The target was a type II toxin-antitoxin system RelE/ParE family toxin from Dietzia, with the sequence: MDVEYATKKLERTCNSSRLLKKEFGAPAGKAVEKRIVQLRTADCMDDLKYVTGKWHEMSGDLKGEWAAHLTPNWRIVVVPVGNDAVQVVRIEDYH

The starting binder was a nanobody (VHH) of 118 residues: QVQLVESGGGLVQAGGSLRLSCAASGSTDSIFRMGWYRQAPGKQRDFLAVILVFGITNYADSVKGRFTISRDNAKNTAYLQMNSLKVEDTAVYYCAALLAGLGRLDYWGQGTQVTVSS

Structure prediction before any mutation:
Amino acid sequence: MDVEYATKKLERTCNSSRLLKKEFGAPAGKAVEKRIVQLRTADCMDDLKYVTGKWHEMSGDLKGEWAAHLTPNWRIVVVPVGNDAVQVVRIEDYH
Amino acid sequence: QVQLVESGGGLVQAGGSLRLSCAASGSTDSIFRMGWYRQAPGKQRDFLAVILVFGITNYADSVKGRFTISRDNAKNTAYLQMNSLKVEDTAVYYCAALLAGLGRLDYWGQGTQVTVSS
């Protein structure tokens, strides 16, 4: 899928290994790179069910957003855009 | 950096309608999602409706078909049209905005009272 970014700061950060490490540390930053490669390789959101990262559609008030694990406490959140693109919306800490 | 101000609450009879507004101000460029929630006395805050910047909506089952969320991106304002109101809809109604970006940034309004009388 084509990977889009909700903000210019997300785009700049997610496309730089140095900025990812600075913002999130080495383990989470490397996981972001892997998740973005998974998104680029997938043809649709359902393909992500067969790769690592525990990709899932979120529930409740976040339904329609998808998340994958980066570390035990961090996740990447994306939304589908049409049939062939996905937008990275946020990278966040969670319980 | 973002302030949310709800308006349009008040007293209404059961079966009636109200339209709530939530105006966002400040650094609004990154607002990705706006939503409506409510809290009755002694209860947890409940999700009602959400609208994304590109117009996708989602509703709680309890209000689906009665409530409609909409958004004017030019005004940075979300609306909640509430029809067929019930006494059980009596609560403080809150607007929330979630920003896109690095980290999670939630902003909440101070709430507006809705009271539905029989």
């Amino acid at each position: 899928m084509d990977v889009e970014y909700a903000t210019k700061k997300l785009e700049r950060t997610c496309n730089s290994s140095r900025l990812l490490k600075k913002e999130f540390g080495a383990p989470a930053g490397k996981a972001v790179e892997k998740r973005i490669v998974q998104l680029r390789t997938a043809d649709c959101m359902d393909d992500l069910k067969y790769v690592t990262g525990k990709w899932h559609e979120m529930s409740g008030d976040l339904k329609g957003e998808w998340a994958a694990h980066l570390t035990p406490n961090w996740r990447i959140v994306v939304v589908p855009v049409g049939n062939d693109a996905v937008q990275v919306v946020r990278i966040e800490d969670y319980h | 950096q973002v302030q949310l101000v709800e308006s349009g609450g008040g007293l209404v009879q059961a079966g009636g309608s109200l339209r709530l507004s939530c105006a966002a101000s400040g650094s609004t460029d990154s607002i990705f999602r706006m939503g409506w929630y409510r809290q009755a006395p002694g209860k947890q805050r409940d999700f009602l409706a959400v609208i994304l910047v590109f117009g996708i909506t989602n509703y709680a089952d309890s209000v689906k078909g009665r409530f409609t969320i909409s958004r004017d991106n030019a005004k940075n304002t979300a609306y909640l049209q509430m029809n067929s109101l019930k006494v059980e809809d009596t609560a403080v109604y809150y607007c929330a905005a979630l920003l896109a970006g690095l980290g999670r940034l939630d902003y909440w309004g101070q709430g507006t009272q809705v009271t539905v009388s029989s």

Residues are numbered sequentially along each chain, not by an antibody scheme. All structures and effects on binding described here were predicted by computation, and none was measured in the laboratory.

The site had three main parts. Target strand residues V89 and I91 formed backbone hydrogen bonds with binder G101 and G103 in CDR3, while nearby target V79 met binder F32 and F54. A helical patch of target K9, L10, T13, E23 and F24 received binder L102. Finally, the target loop from G60 to E65 lay against binder R33, Y37, F47 and N58. Each mutant was made from, and compared with, the best design at that point, termed the parent sequence.

The first mutant combined F32→G, G101→P and L102→G, and gave a large predicted loss. No reliable pose was obtained. The glycines removed side chains that had rested on target V79 and V89 and on the helical patch, while proline restricted the backbone and removed the amide hydrogen of a residue paired with the target strand. Any of these could have contributed.

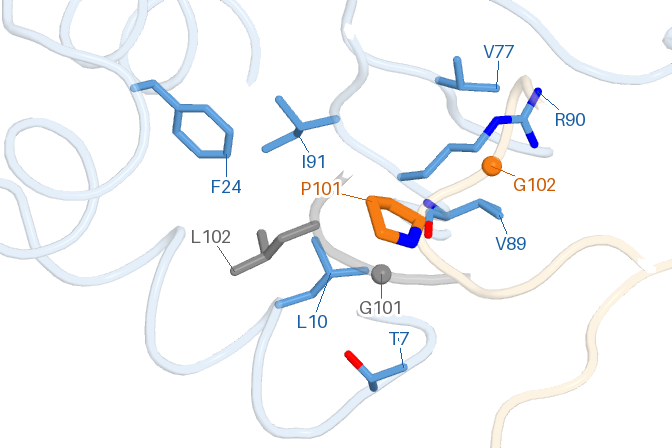
L102→G and G101→P are laid onto the parent pose near target L10, F24, V89 and I91, with old side chains gray, new ones orange and target residues blue. Each close-up shows one of several predicted models, with close polar atoms joined by dashes; a bond that most other predictions lack is treated as absent in the text.

The pair A100→S and R104→Q was computed to be strongly unfavorable, and the binder could not be placed with confidence. In the parent sequence, A100 touched target V89, and R104 lay against target E92 close to the like charges of target R75 and R90. Any relief of repulsion may have been outweighed by a polar group beside V89 or poorer contact with E92.

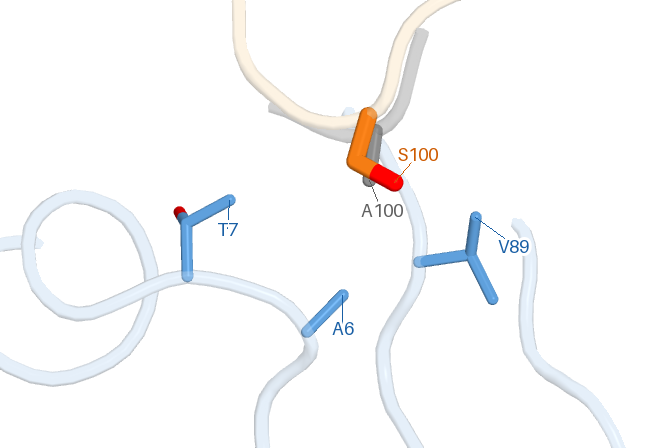
A100→S is shown with target A6, T7 and V89.

With R33→I alone, predicted affinity decreased sharply. This CDR1 arginine had formed a salt bridge with target E65, hydrogen-bonded to the backbone of D61 and leaned on L62. The mutant had no dependable pose, but isoleucine can supply neither polar interaction, which probably explained the loss.

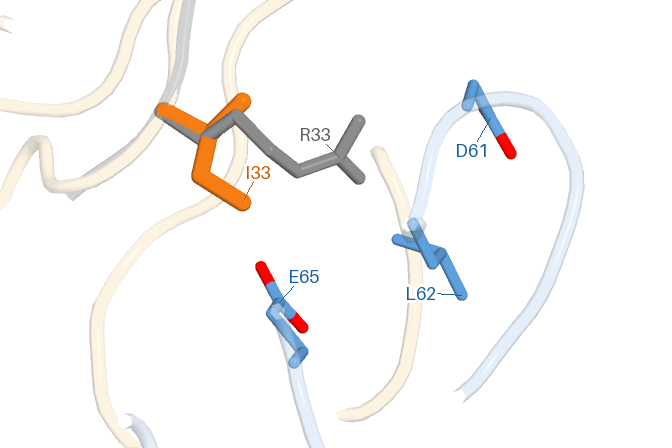
R33→I is laid onto the parent pose beside target D61, L62 and E65.

Together, L99→P, G101→E and G103→V were expected to reduce affinity greatly. Binder L99 had only grazed target R90, whereas the glycines had bonded to the backbone of target V89 and I91. No convincing complex emerged. Larger side chains and a proline may have denied CDR3 the shape needed for that pairing.

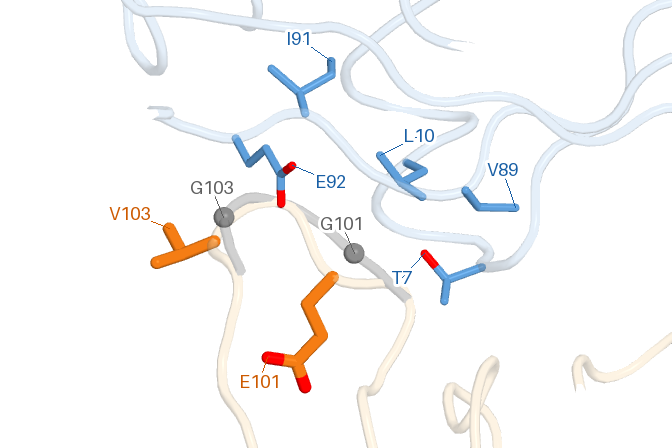
G101→E and G103→V are shown with target V89, I91 and E92.

The mutant carrying S30→N, V50→T and L102→F produced a large predicted gain and became the parent sequence. In CDR1, N30 settled against target T7, which serine had scarcely reached. In CDR2, T50 packed against target D61 and hydrogen-bonded to its backbone, threonine offering a hydroxyl in a shape much like valine's. F102 met the same helical residues as leucine. Binder R33 also gained a bond to the backbone of target K63, while binder N58 lost its packing there. The new contacts pointed to positions 30 and 50, although no mutation was isolated.

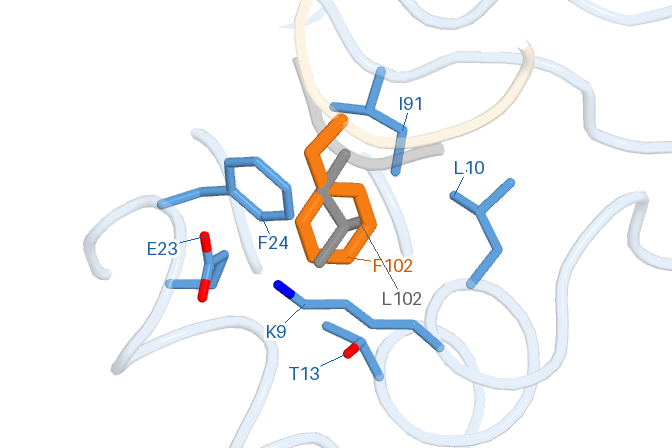
L102→F is shown among target K9, L10, T13, E23 and F24.

Predicted affinity decreased with F32→Y, L52→N and F102→L. Y32 retained target V79 and V89 and added A6, and L102 kept the helical contacts. However, N52 gave up leucine's faint contact with target E65 and V79, and binder R33 lost its bond to the target K63 backbone. A disturbance beside the target loop was therefore plausible.

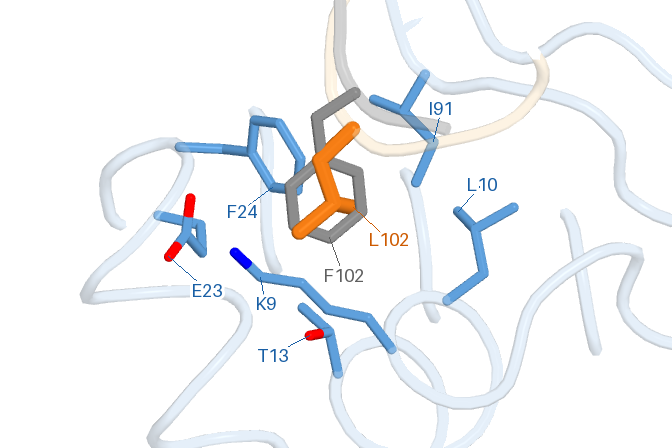
F102→L is shown with target K9, L10, T13, E23 and F24.

R33→L was computed to be highly unfavorable. Leucine made no lasting target contact, forfeiting the salt bridge to E65 and the bonds to the D61 and K63 backbones. Binder F32 gained contact with target A6, evidently without compensating. As with isoleucine, a hydrocarbon seemed a poor partner for this acidic loop.

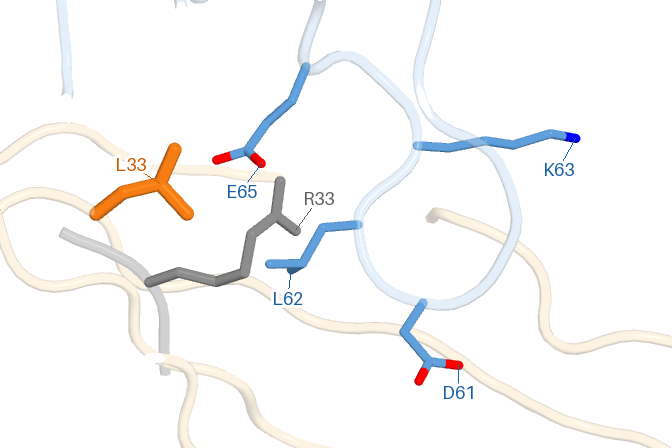
R33→L is shown beside target D61, L62, K63 and E65.

A large predicted loss followed L52→F, A100→E and G103→N, and the binding geometry was left uncertain. The mutant put a charge where alanine had touched hydrophobic target V89, added a side chain where glycine had paired with target I91, and enlarged a residue near target E65 and V79. Crowding was possible at each position.

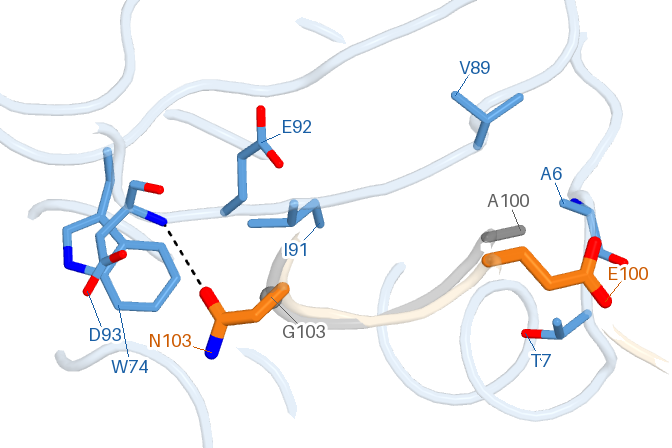
A100→E and G103→N are shown with target T7, V89, I91 and E92.

Combining L99→Y with G101→D was expected to reduce affinity substantially. D101 preserved the backbone bonds to target V89 and I91, but Y99 found no stable partner. Binder L98 lost its packing against target R90, as did binder R104 against target E92. Backbone pairing thus appeared insufficient when the rest of CDR3 sat less closely.

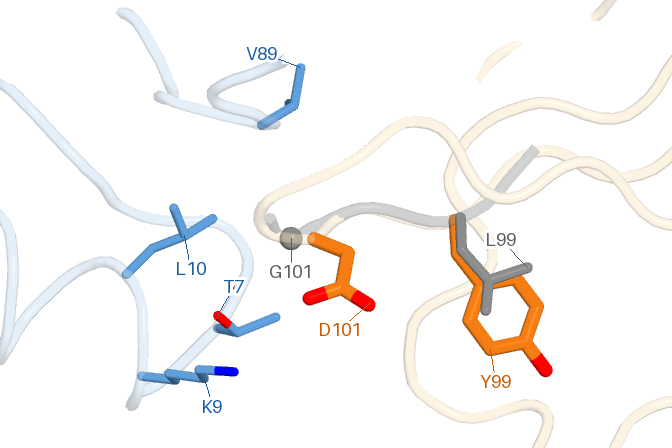
G101→D and L99→Y are shown with target T7, K9, L10 and V89.

F32→N left predicted affinity essentially unchanged and was not retained. Asparagine still touched target V89 but no longer reached V79. This suggested that the aromatic ring contributed little net benefit, despite its apparently suitable hydrophobic neighbors.

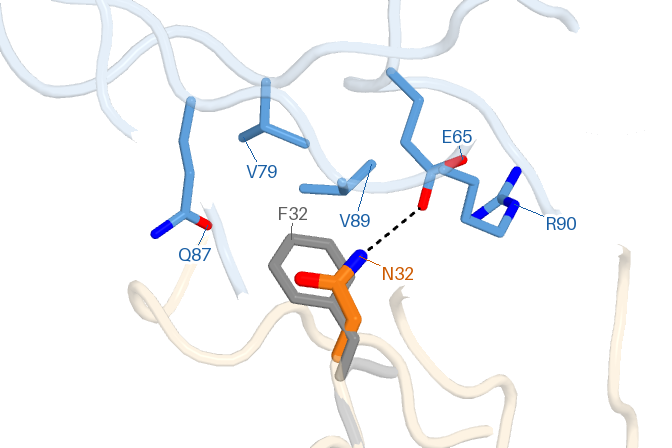
F32→N is shown near target E65, V79, Q87 and V89.

With L105→V, predicted affinity increased, and the mutation was carried forward. Neither leucine nor valine at this CDR3 position made persistent contact with the target, so the contacts did not explain the gain. An indirect effect on loop shape remained a conjecture.

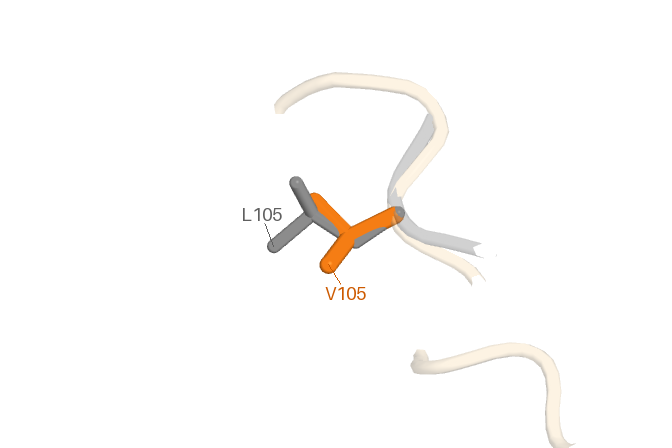
L105→V is shown with no target residue close enough to be drawn.

R33→L, made in the parent sequence that now carried V105, gave a predicted loss. Leucine only brushed target D61, L62 and E65, and replaced neither the hydrogen bonds nor the salt bridge of arginine. The preference for a long, positively charged donor therefore seemed to hold in this background too.

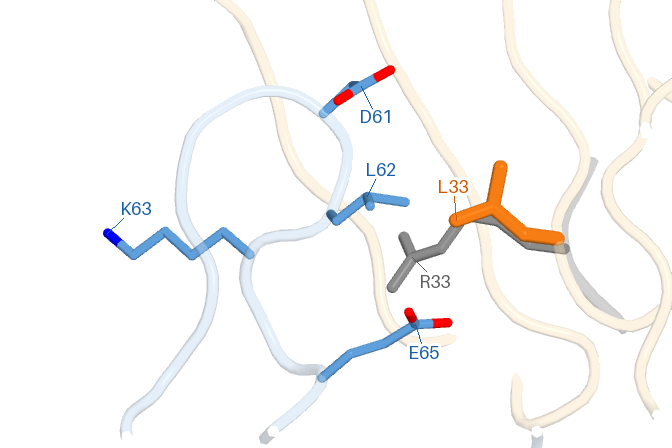
R33→L is shown with target D61, L62, K63 and E65.

The single mutation G101→A was computed to be very unfavorable. Alanine kept the backbone bond to target V89 but lost that to I91. New contacts of binder F32 with target E65 and binder N58 with target K63 did not make up the difference. Sensitivity to a mere methyl group suggested that this position needed glycine's small size or its conformational freedom.

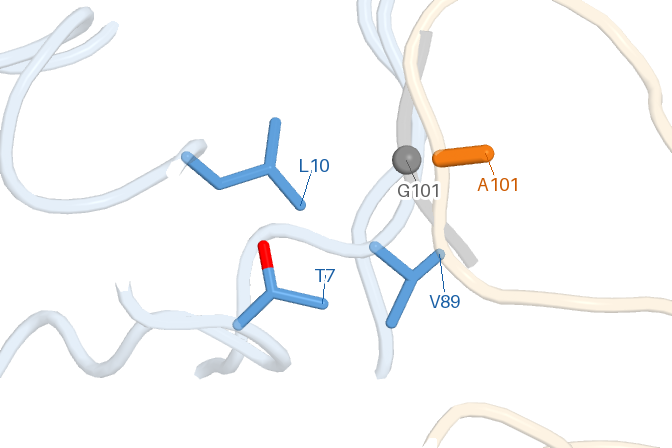
G101→A is shown beside target T7, L10 and V89.

For F32→S, T50→G and G101→D together, predicted affinity fell steeply. D101 formed a salt bridge with target K9 but lost the backbone bond to I91. G50 no longer engaged target D61, and S32 kept only target V89. Elsewhere, binder F47 lost contact with target G60, while binder L52 gained it with target E65. The new charge pair apparently could not offset losses at both strand and loop.

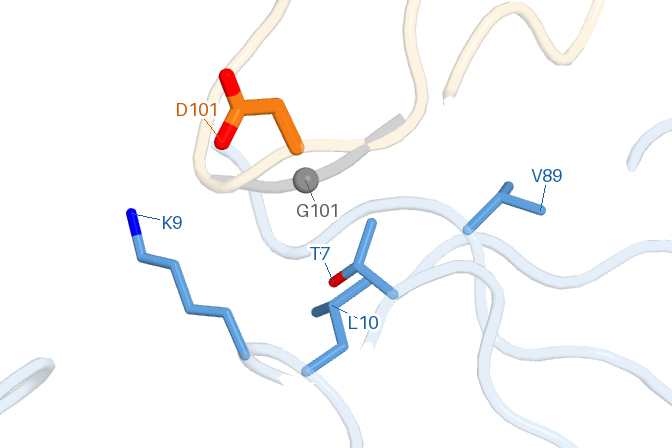
G101→D is shown with target T7, K9, L10 and V89.

On its own, the reversion F102→L was computed to be about neutral, and the parent sequence kept phenylalanine. Leucine lost target T13 but still covered K9, L10, E23 and F24. The helical patch thus seemed not to require an aromatic ring, implying that the earlier large gain owed more to N30, T50 or both.

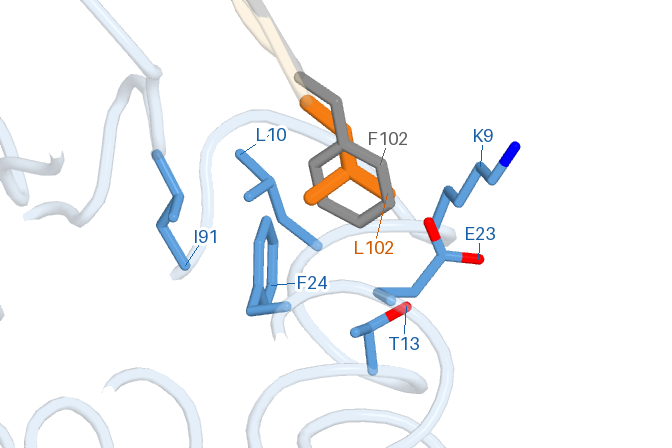
F102→L is shown against target K9, L10, T13, E23 and F24.

The mutations L52→E, N58→Q and F102→H were expected to reduce affinity severely, and yielded no trustworthy pose. Glutamate may have been repelled by target E65, the longer glutamine may have missed asparagine's bond to the target G60 backbone, and histidine brought polarity to the helical patch. These possibilities could not be separated.

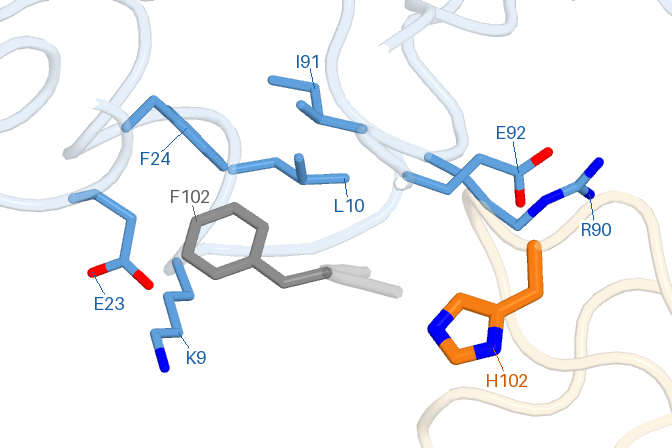
F102→H is laid onto the parent pose near target K9, L10, E23 and F24.

I56→N with F102→I gave a predicted gain, and both entered the parent sequence. I102 packed against target K9, T13, E23 and F24 but no longer L10, while position 56 in CDR2 had no sustained target contact before or after. The contacts offered no clear explanation, and neither mutation could be credited alone.

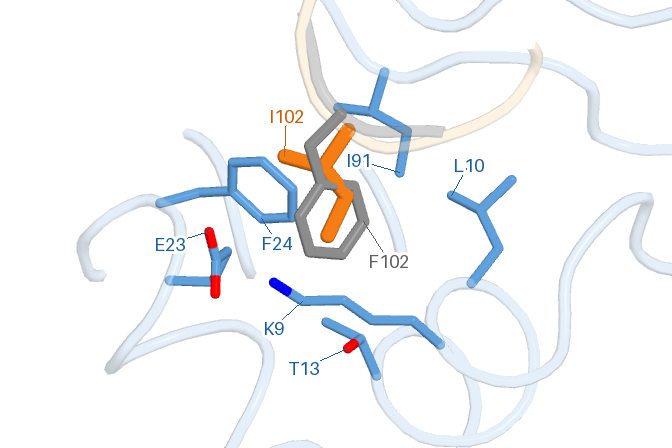
F102→I is shown among target K9, L10, T13, E23 and F24.

After T50→I, predicted affinity decreased markedly. Isoleucine hardly touched target D61 and made no hydrogen bond to its backbone. Binder R33 also lost its bonds to the target L62 and K63 backbones and its packing on E65, although binder N58 regained contact with K63. Threonine's hydroxyl and modest size probably served both to hold D61 and to accommodate the arginine's interactions.

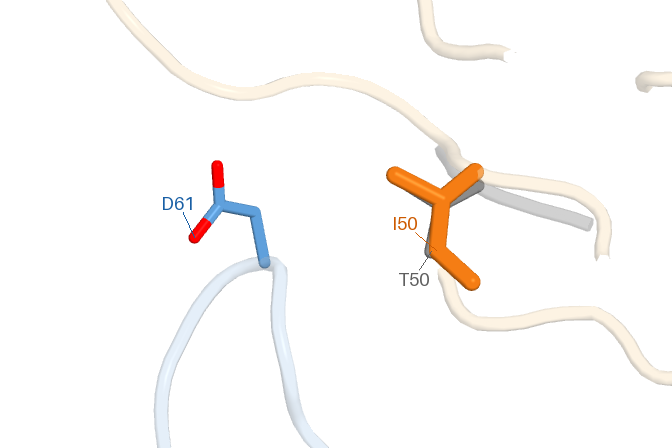
T50→I is shown beside target D61.

The mutant with G101→K and I102→F was computed to be strongly unfavorable and could not be positioned reliably. Phenylalanine had been accommodated at 102 in earlier parent sequences, so suspicion fell on lysine, which replaced the glycine paired with target V89 and I91. This inference agreed with the result for alanine.

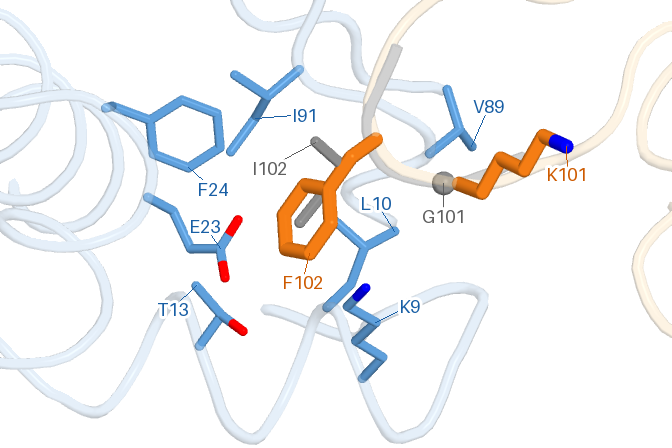
I102→F and G101→K are shown with target K9, F24, V89 and I91.

The best design overall carried S30→N, V50→T, I56→N, L102→I and L105→V. It had a confidently modelled interface and a large predicted gain over the starting binder. Its sequence was: QVQLVESGGGLVQAGGSLRLSCAASGSTDNIFRMGWYRQAPGKQRDFLATILVFGNTNYADSVKGRFTISRDNAKNTAYLQMNSLKVEDTAVYYCAALLAGIGRVDYWGQGTQVTVSS

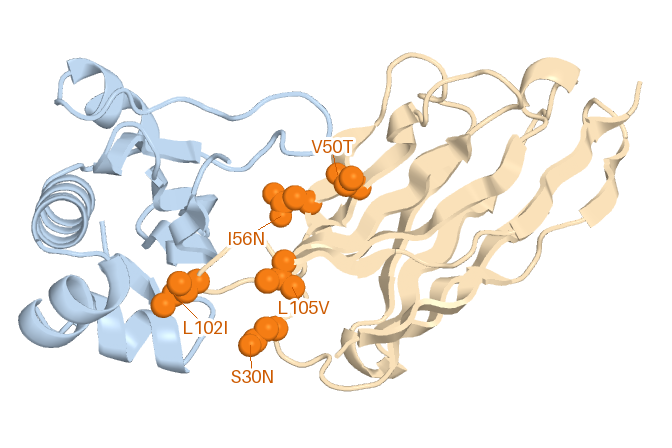
The whole final complex is shown with the target pale blue, the binder pale orange and the side chains that differ from the start as orange spheres.

Taken together, the predictions favored a binder that paired with the target strand through its backbone and held the target loop through polar side chains. At target V89 and I91, this meant binder G101 and G103. Every mutant replacing either glycine fared much worse, although only position 101 was tested alone. At the loop, it meant binder R33 for the salt bridge to target E65 and bonds to the backbone from D61 to K63, with a small hydroxyl-bearing T50 beside D61. The helical patch suited a sizeable hydrophobic residue at binder position 102, whether leucine, phenylalanine or isoleucine.

Binder N30, Y37, F47, F54, N58, L98, A100 and R104 supplied further contacts whose individual worth was not established, while position 32 tolerated asparagine in place of its ring. V105 was favored, and N56 was retained, without either steadily touching the target. The predictions argued most clearly against aliphatic replacements for R33, a bulkier nonpolar residue at 50, and any of the side chains tried at 101, even one that offered a new salt bridge.